Researcher: The target is a YokE-like PH domain-containing protein from unclassified Actinomycetes, possibly just one domain of it: MNPLFFIFPTVEQGDTMVRGDSRIPFNHARLRLYTDETFLWGCTAQVETNLDGVLFFTDQRIIVAYYQKPSGVARFFWAKDEPINIRTFAFQFDDTTMRCQIDDLDVQISAEAFAGLLDWIQWNNIELQTQDAGESDAL

The starting binder is a nanobody, numbered sequentially along its chain: EVQLVESGGGLVQTGDSLRLSCAASGSVTNIDLMAWFRQAPGKQRELVARVDRDGGTLYADFAKVRFTISRDTAKQTVYLQMSSLRPEDTAVYYCAVKWQGISYWGQGTQVTVSS

Structure prediction before any mutation:
């Protein structure tokens, strides 16, 4: 297991496992979950090459939160109301990680997390779109 | 482990209705999502509709008007009511369940809509 890149199947496990600079984005993502929103799973990530972050996969959206000094930033990619533009570069960056692009964000995650992303896409009717689906959110 | 059994497929004519059903078996509780997917010959499998444990639904654009998904939590069963069927709805329809982070798939049931 790569200690920088791991999956947490529950928010409680993520709260226990996530450390260091990933704590800020984890907390930002957790506080954004709605009461009618079901957390499915999450993972740690590198966002935009080298920013520590997390991804939350829910029944409504992907939350991408990352640390950008002095605070965290969160982007939301909704499945419920409109298609999300997801491009995958589909290459193994090293033995255990993959790189992809969610809308305009570069993301590095474990190979296991990337398989989870592809599964999530199936469950949310995601296809290539030309419109901006993501919302940049100053937290 | 979850086992899924689909039923209700068959050969029908344009304009007909069909109701698909799928029962989840095994020692399962608190299924997160139940869904129907379809795959036509030469095409990728695509989501038709899904329903979460609170009854919230998501439909593909082609399904929004003509199809209705529902679930019976007591029976751990998901249904797809299809109406105004068209030849382009011809496909194998798959039941799917997401439980404890894992997706489980049925064997599929054929729906064929003739002109």
């Amino acid at each position: 297991m790569n200690p920088l890149f791991f999956i947490f199947p529950t928010v409680e496990q993520g709260d226990t496992m996530v450390r260091g600079d990933s704590r800020i984005p984890f907390n930002h993502a957790r506080l954004r979950l709605y009461t009618d929103e079901t957390f499915l799973w999450g993972c740690t990530a590198q966002v935009e090459t080298n920013l520590d972050g997390v991804l939350f996969f829910t029944d409504q959206r992907i939350i991408v939160a990352y640390y950008q000094k002095p605070s965290g930033v969160a982007r939301f990619f909704w499945a419920k109301d409109e298609p999300i533009n997801i491009r995958t570069f589909a290459f193994q960056f090293d033995d255990t990680t993959m790189r992809c692009q969610i809308d305009d964000l570069d993301v590095q995650i474990s190979a296991e997390a990337f398989a989870g992303l592809l599964d999530w896409i199936q469950w949310n009717n995601i296809e290539l779109q030309t419109q901006d689906a993501g919302e940049s959110d100053a937290l | 482990e979850v086992q899924l059994v689909e039923s209700g497929g068959g050969l029908v004519q344009t304009g007909d209705s069909l109701r698909l059903s799928c029962a989840a078996s095994g020692s399962v509780t608190n299924i997160d999502l139940m869904a129907w997917f379809r795959q036509a010959p030469g095409k990728q499998r695509e989501l038709v509709a899904r329903v979460d444990r609170d009854g919230g639904t998501l439909y593909a654009d082609f399904a929004k008007v003509r199809f209705t998904i529902s679930r019976d939590t007591a029976k751990q069963t998901v249904y797809l009511q299809m109406s105004s069927l068209r030849p382009e709805d011809t496909a194998v329809y798959y039941c799917a369940v997401k439980w404890q982070g894992i997706s489980y798939w049925g064997q599929g049931t054929q729906v064929t809509v003739s002109s």

How does it sit?

Modeller: Around the target's helical Trp123, against which binder Leu33, Ala35, Phe37, Arg50, Ala96, Lys98 and Ser103 all pack. Arg50 hydrogen-bonds to target Trp123 and Asn124, Ser103 to target Asp119 and Trp123, and Lys98 forms a salt bridge with Asp119. All structures and outcomes here are computed predictions, not measurements.

Researcher: True or false: D54N/Q100R weakens predicted binding.

Modeller: False; it barely shifts. The pose moves, but neither CDR2 position 54 nor CDR3 position 100 holds a steady target contact before or after. The starting design remains the incumbent.

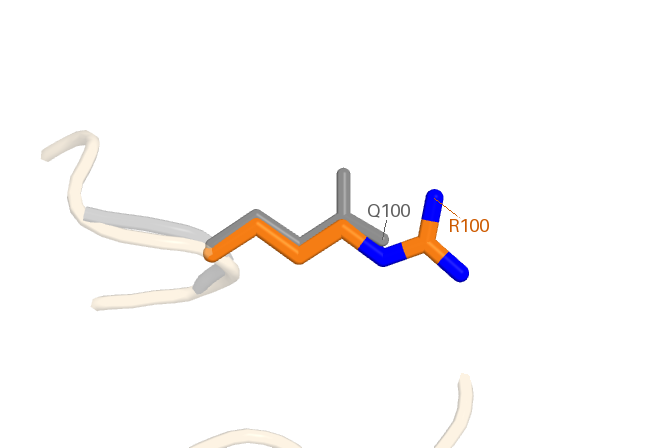
Q100R, with the old binder overlaid on the new pose, old side chain gray and new orange; target residues, blue in close-ups, are too distant to appear. In every panel, a dashed line is a polar contact in that particular model; the description keeps to bonds found in a majority of the models.

Researcher: Will D52N/Q100R let the binder engage more strongly?

Modeller: No, about as strongly, by prediction. The pose moves again, and CDR2 Asn52 and Arg100 find no steady partners, like the residues they replace. Neither is kept.

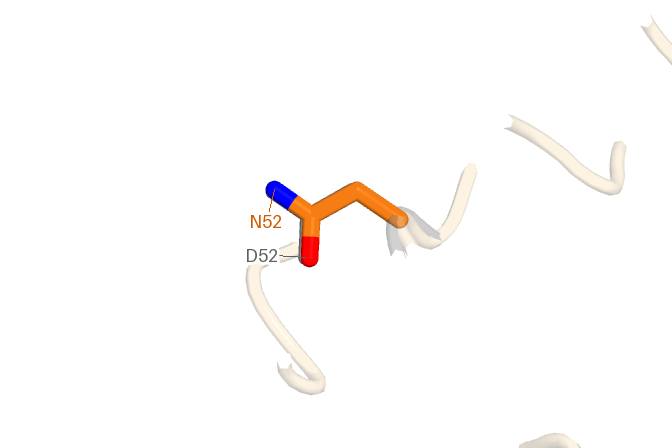
D52N, with the old binder overlaid on the new pose and no target residue near enough to draw.

Researcher: Would D32V/A35I be a gain or a loss?

Modeller: A large predicted loss, with no reliable pose. In CDR1, Asp32 has no steady contact, while Ala35 lies against target Trp123. Isoleucine may crowd that ring, though either change could be responsible.

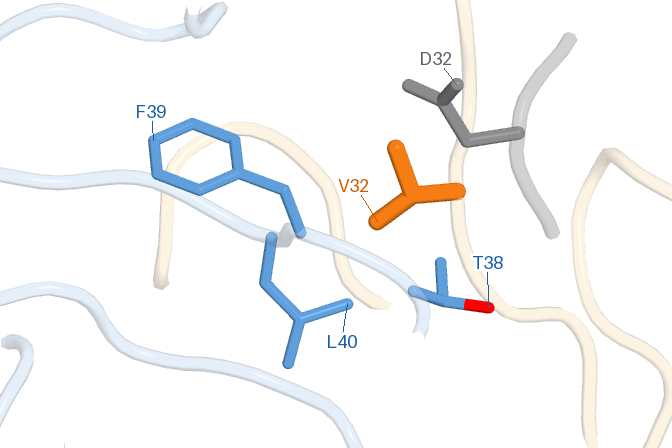
D32V near target Thr38, Phe39 and Leu40.

Researcher: Could D32E/S103T cost the binder some grip?

Modeller: Yes, the modelled grip loosens and the placement becomes uncertain. Threonine keeps the hydroxyl that CDR3 Ser103 offers target Asp119 and Trp123, but its extra methyl may fit poorly. The longer Glu32 could also matter.

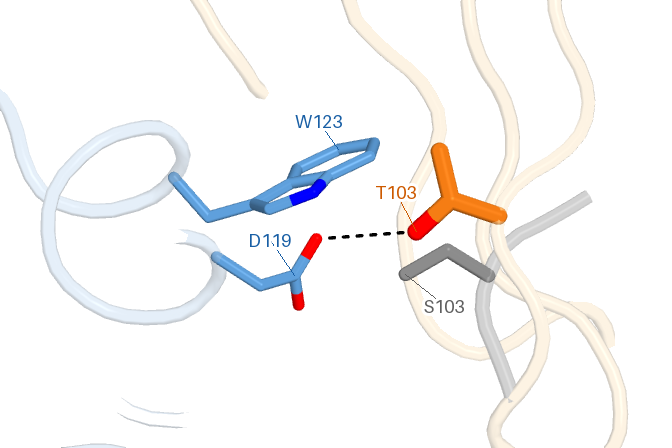
S103T beside target Asp119 and Trp123.

Researcher: Tell me plainly whether K98S/S103R helps or harms.

Modeller: It harms predicted binding greatly, leaving no trustworthy pose. Serine is too short and uncharged to replace CDR3 Lys98 against target Trp123 and Asp119, and arginine may be too bulky for Ser103's place.

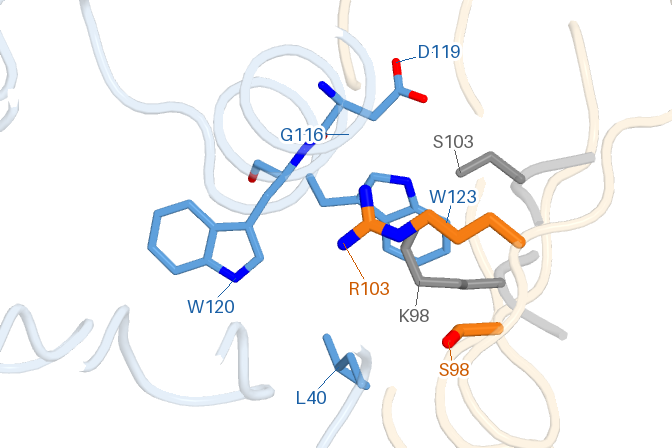
K98S/S103R with target Leu40, Asp119 and Trp123.

Researcher: True or false: G56R/K98M makes a weaker binder.

Modeller: False; it is predicted to be far stronger and becomes the incumbent. In a shifted pose, CDR2 Arg56 hydrogen-bonds to the target's Asp36 backbone, where glycine had no steady contact. Met98 gives up the salt bridge but packs against target Leu40 as well as Trp123, a hydrophobic patch that plausibly suits an uncharged chain. Binder Leu33 also reaches Leu40, and the Leu47 backbone bonds to target Asn125, while Leu58 leaves target Asn124. The credit can't be divided between the changes.

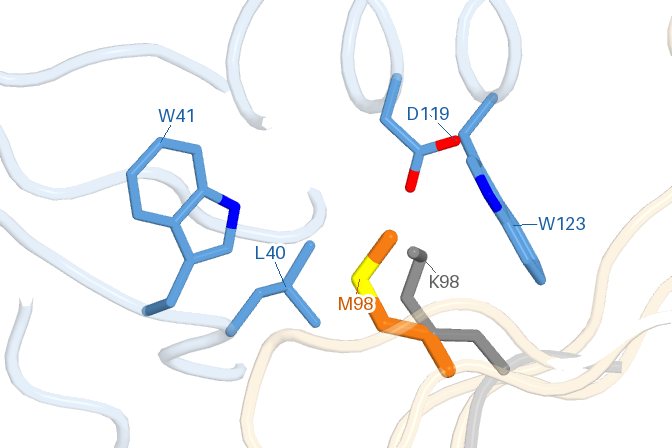
K98M among target Leu40, Trp41, Asp119 and Trp123.

Researcher: Will D52E/R56S strengthen the engagement?

Modeller: No, it is expected to be much weaker. Binder Asp52 now lies near target Asp59, and glutamate presses the same negative charge against it, probably unfavorably. Ser56 loses the bond to target Asp36, and the Leu47 backbone bond goes too.

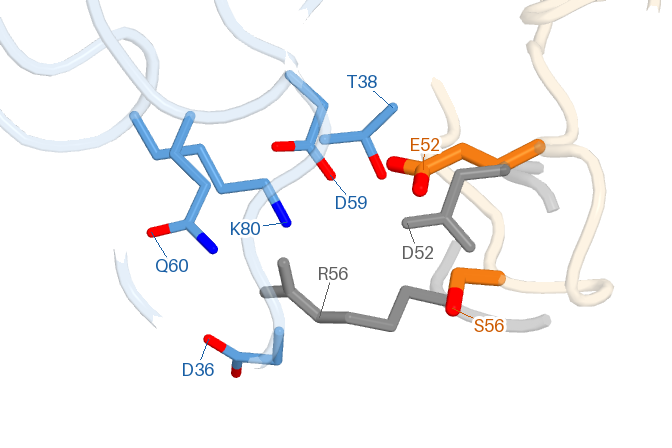
D52E/R56S with target Asp36, Thr38 and Asp59.

Researcher: Is R56F/A96S a gain or a loss?

Modeller: A predicted loss. Phenylalanine's ring cannot replace arginine's hydrogen bond to target Asp36 and finds no steady contact. CDR3 Ser96 still packs against target Trp123, as alanine does. Binder Leu58 regains target Asn124, but Leu47 loses its backbone bond.

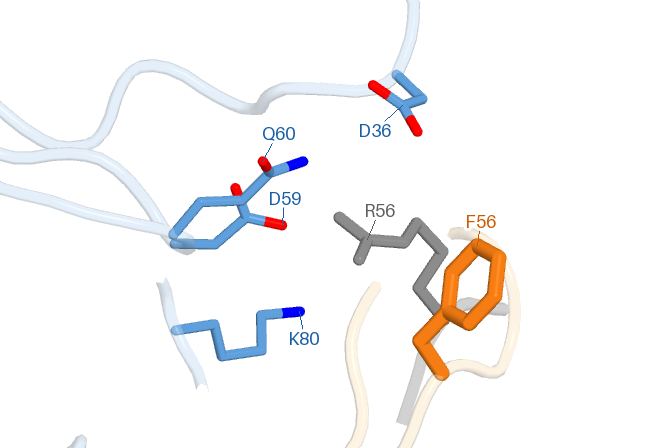
R56F near target Asp36, Asp59 and Gln60.

Researcher: Could D52G/G101N loosen the grip?

Modeller: Yes, sharply in the model, which cannot place the binder with confidence. Removing Asp52 should relieve repulsion from target Asp59, but glycine may slacken CDR2. CDR3 Gly101 grazes target Leu40 and Trp41, where asparagine may lack room.

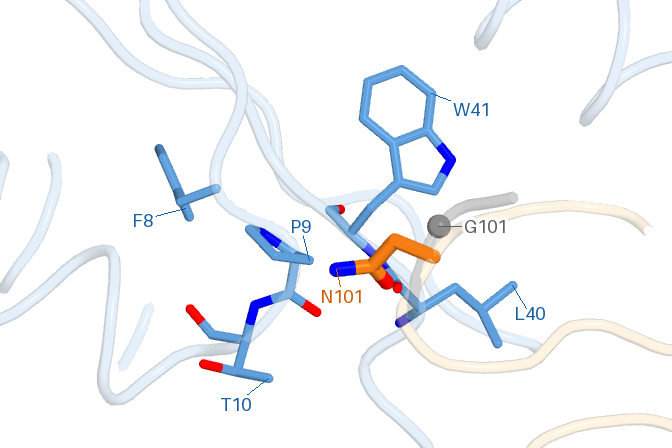
G101N overlaid on the earlier pose, near target Thr10, Leu40 and Trp41.

Researcher: Does R50G/S103R help or harm?

Modeller: It does great predicted harm, and no dependable pose emerges. Glycine removes the CDR2 side chain that bonds to target Asn124 and the backbones of Asp59 and Trp123. Arginine again puts bulk where Ser103 bonds to target Asp119 and Trp123.

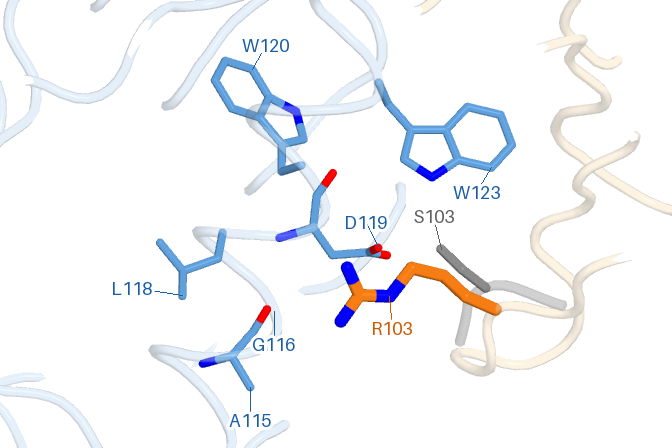
S103R overlaid on the earlier pose, near target Asp119, Trp120 and Trp123.

Researcher: True or false: D52N/L58I weakens binding.

Modeller: False; predicted binding strengthens, and both changes enter the incumbent. Neutral Asn52 hydrogen-bonds to target Thr38 and Asp59, replacing a likely repulsion. The earlier variant with D52N shows no gain, perhaps because Asn52 has no partners in that pose. At CDR2 position 58, leucine's packing on target Lys80 gives way to isoleucine's light touch on Asp59.

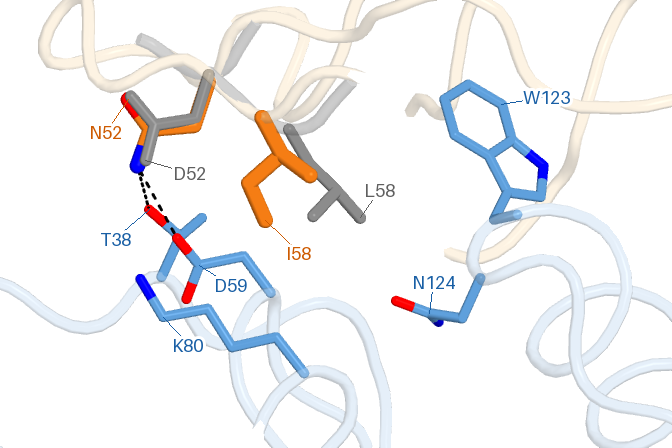
D52N/L58I with target Thr38, Asp59 and Lys80.

Researcher: Will R50K/V97E make the binder engage more strongly?

Modeller: Yes, by prediction, so this is the new incumbent. Lys50 bonds to target Asn124 and the Asp59 backbone, as arginine does, and also to the Trp123 backbone. Binder Leu33 and Asn52 now pack against Asp59, and Asn52 bonds to the target's Asp36 backbone; slimmer lysine may let them settle closer. CDR3 Glu97, like valine, only brushes Trp123, so its role is unexplained.

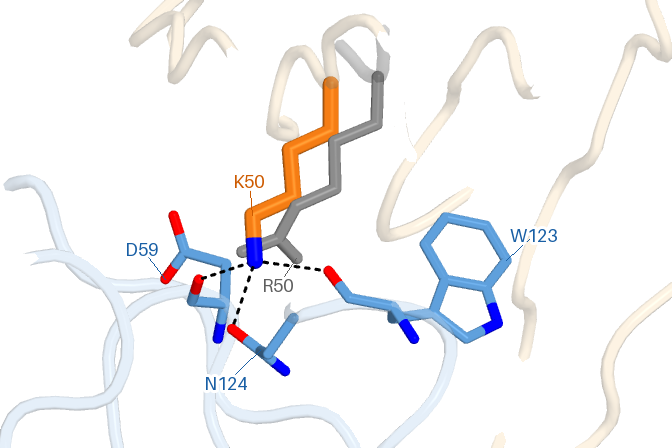
R50K with target Asp59, Trp123 and Asn124.

Researcher: Would N52H/M98F be a gain or a loss?

Modeller: A heavy predicted loss, with the placement in doubt. Histidine may not reproduce Asn52's bonds to target Asp36, Thr38 and Asp59. Rigid phenylalanine may not fit against target Leu40 and Trp123 as flexible methionine does.

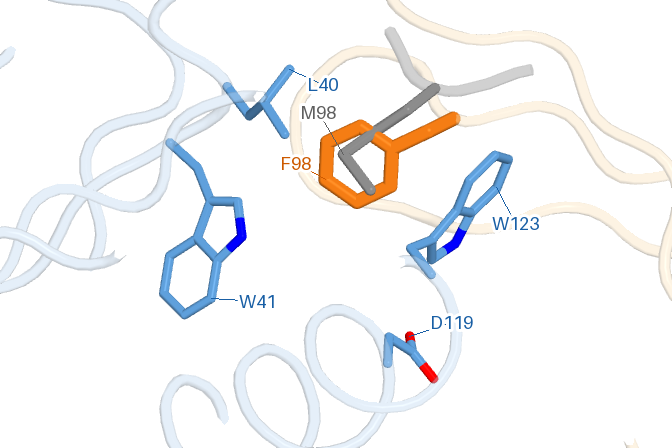
M98F among target Leu40, Trp41 and Trp123.

Researcher: Could R53S/A96G cost some grip?

Modeller: Yes, much of the modelled grip, and the pose is unresolved. CDR2 Arg53 only skims target Thr38, though its charge may suit the acidic surroundings. Glycine removes Ala96's methyl from against target Trp123, possibly leaving a gap.

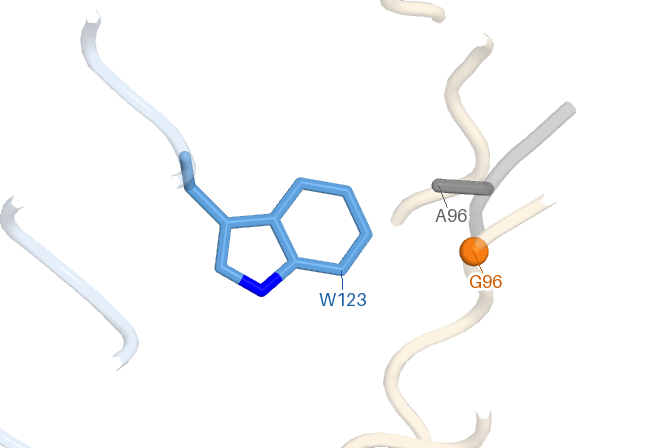
A96G beside target Trp123.

Researcher: Plainly, does K50R/E97D help or harm?

Modeller: It harms predicted binding severely. Arg50 keeps lysine's hydrogen-bond partners, and Asp97 still only brushes target Trp123. Yet the pose shifts, and binder Leu33, Arg45 and Leu47 lose contacts with target Asp59, Gln122 and Asn125, respectively. That fits a preference for lysine, but position 97 changes in both comparisons.

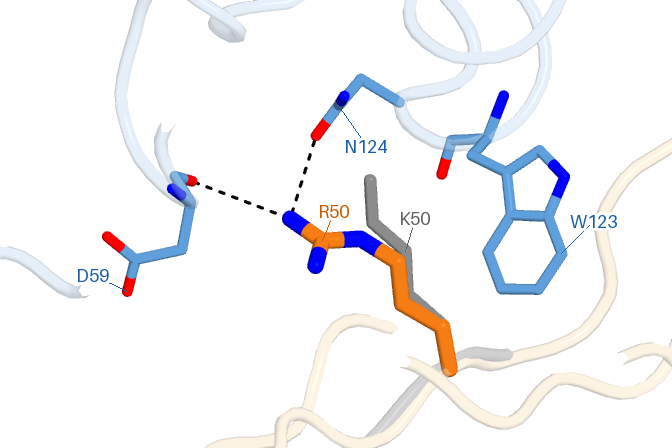
K50R, with the old binder overlaid on the new pose, beside target Asp59, Trp123 and Asn124.

Researcher: True or false: L33R/S103N makes a weaker binder.

Modeller: True, far weaker by prediction, with no credible pose. Arginine puts charge where CDR1 Leu33 packs against target Leu40, Asp59 and Trp123, probably disrupting a largely hydrophobic contact. Asparagine may be too large to preserve Ser103's bonds.

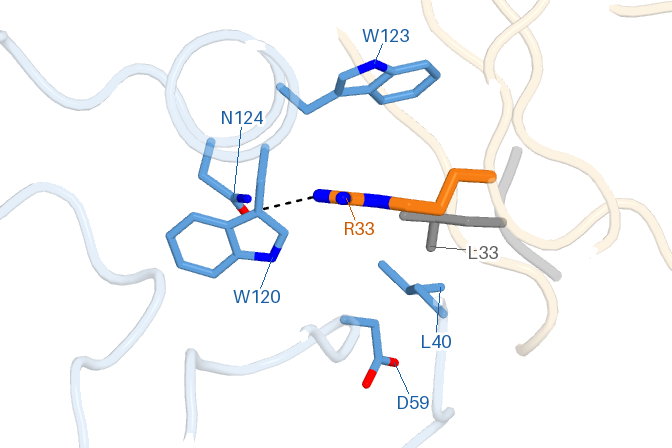
L33R among target Leu40, Asp59 and Trp123.

Researcher: Which design is best overall?

Modeller: The one carrying R50K/D52N/G56R/L58I/V97E/K98M, with a confidently modelled interface and far stronger predicted binding than the start: EVQLVESGGGLVQTGDSLRLSCAASGSVTNIDLMAWFRQAPGKQRELVAKVNRDGRTIYADFAKVRFTISRDTAKQTVYLQMSSLRPEDTAVYYCAEMWQGISYWGQGTQVTVSS

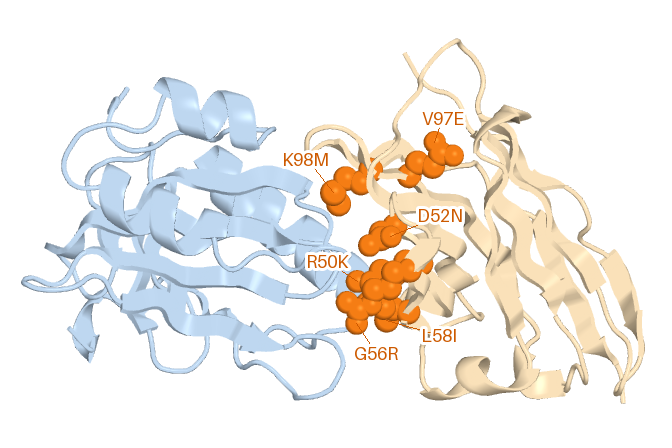
The final complex, with target pale blue, binder pale orange and changed side chains as orange spheres.

Researcher: What does this target want from a binder?

Modeller: The predictions favor a close enclosure of target Trp123: hydrophobic Leu33 and flexible Met98, both also reaching target Leu40, framework Phe37, and small Ala35 and Ala96. Binder Ser103 supplies a compact hydroxyl for target Asp119 and Trp123, and the Gly101 backbone pairs with that of Leu40.

Around the target's acidic loops, they favor hydrogen-bond donors: Lys50 linking Asp59 to Trp123 and Asn124, neutral Asn52 for Asp36, Thr38 and Asp59, and long Arg56, which bonds to target Gln60 in the final model.

They argue against negative charge at binder position 52, charge at 33, rings at 56 or 98, larger side chains at 35, 101 or 103, and glycine at 50, 52 or 96. Every variant pairs two changes, so each individual preference remains an inference.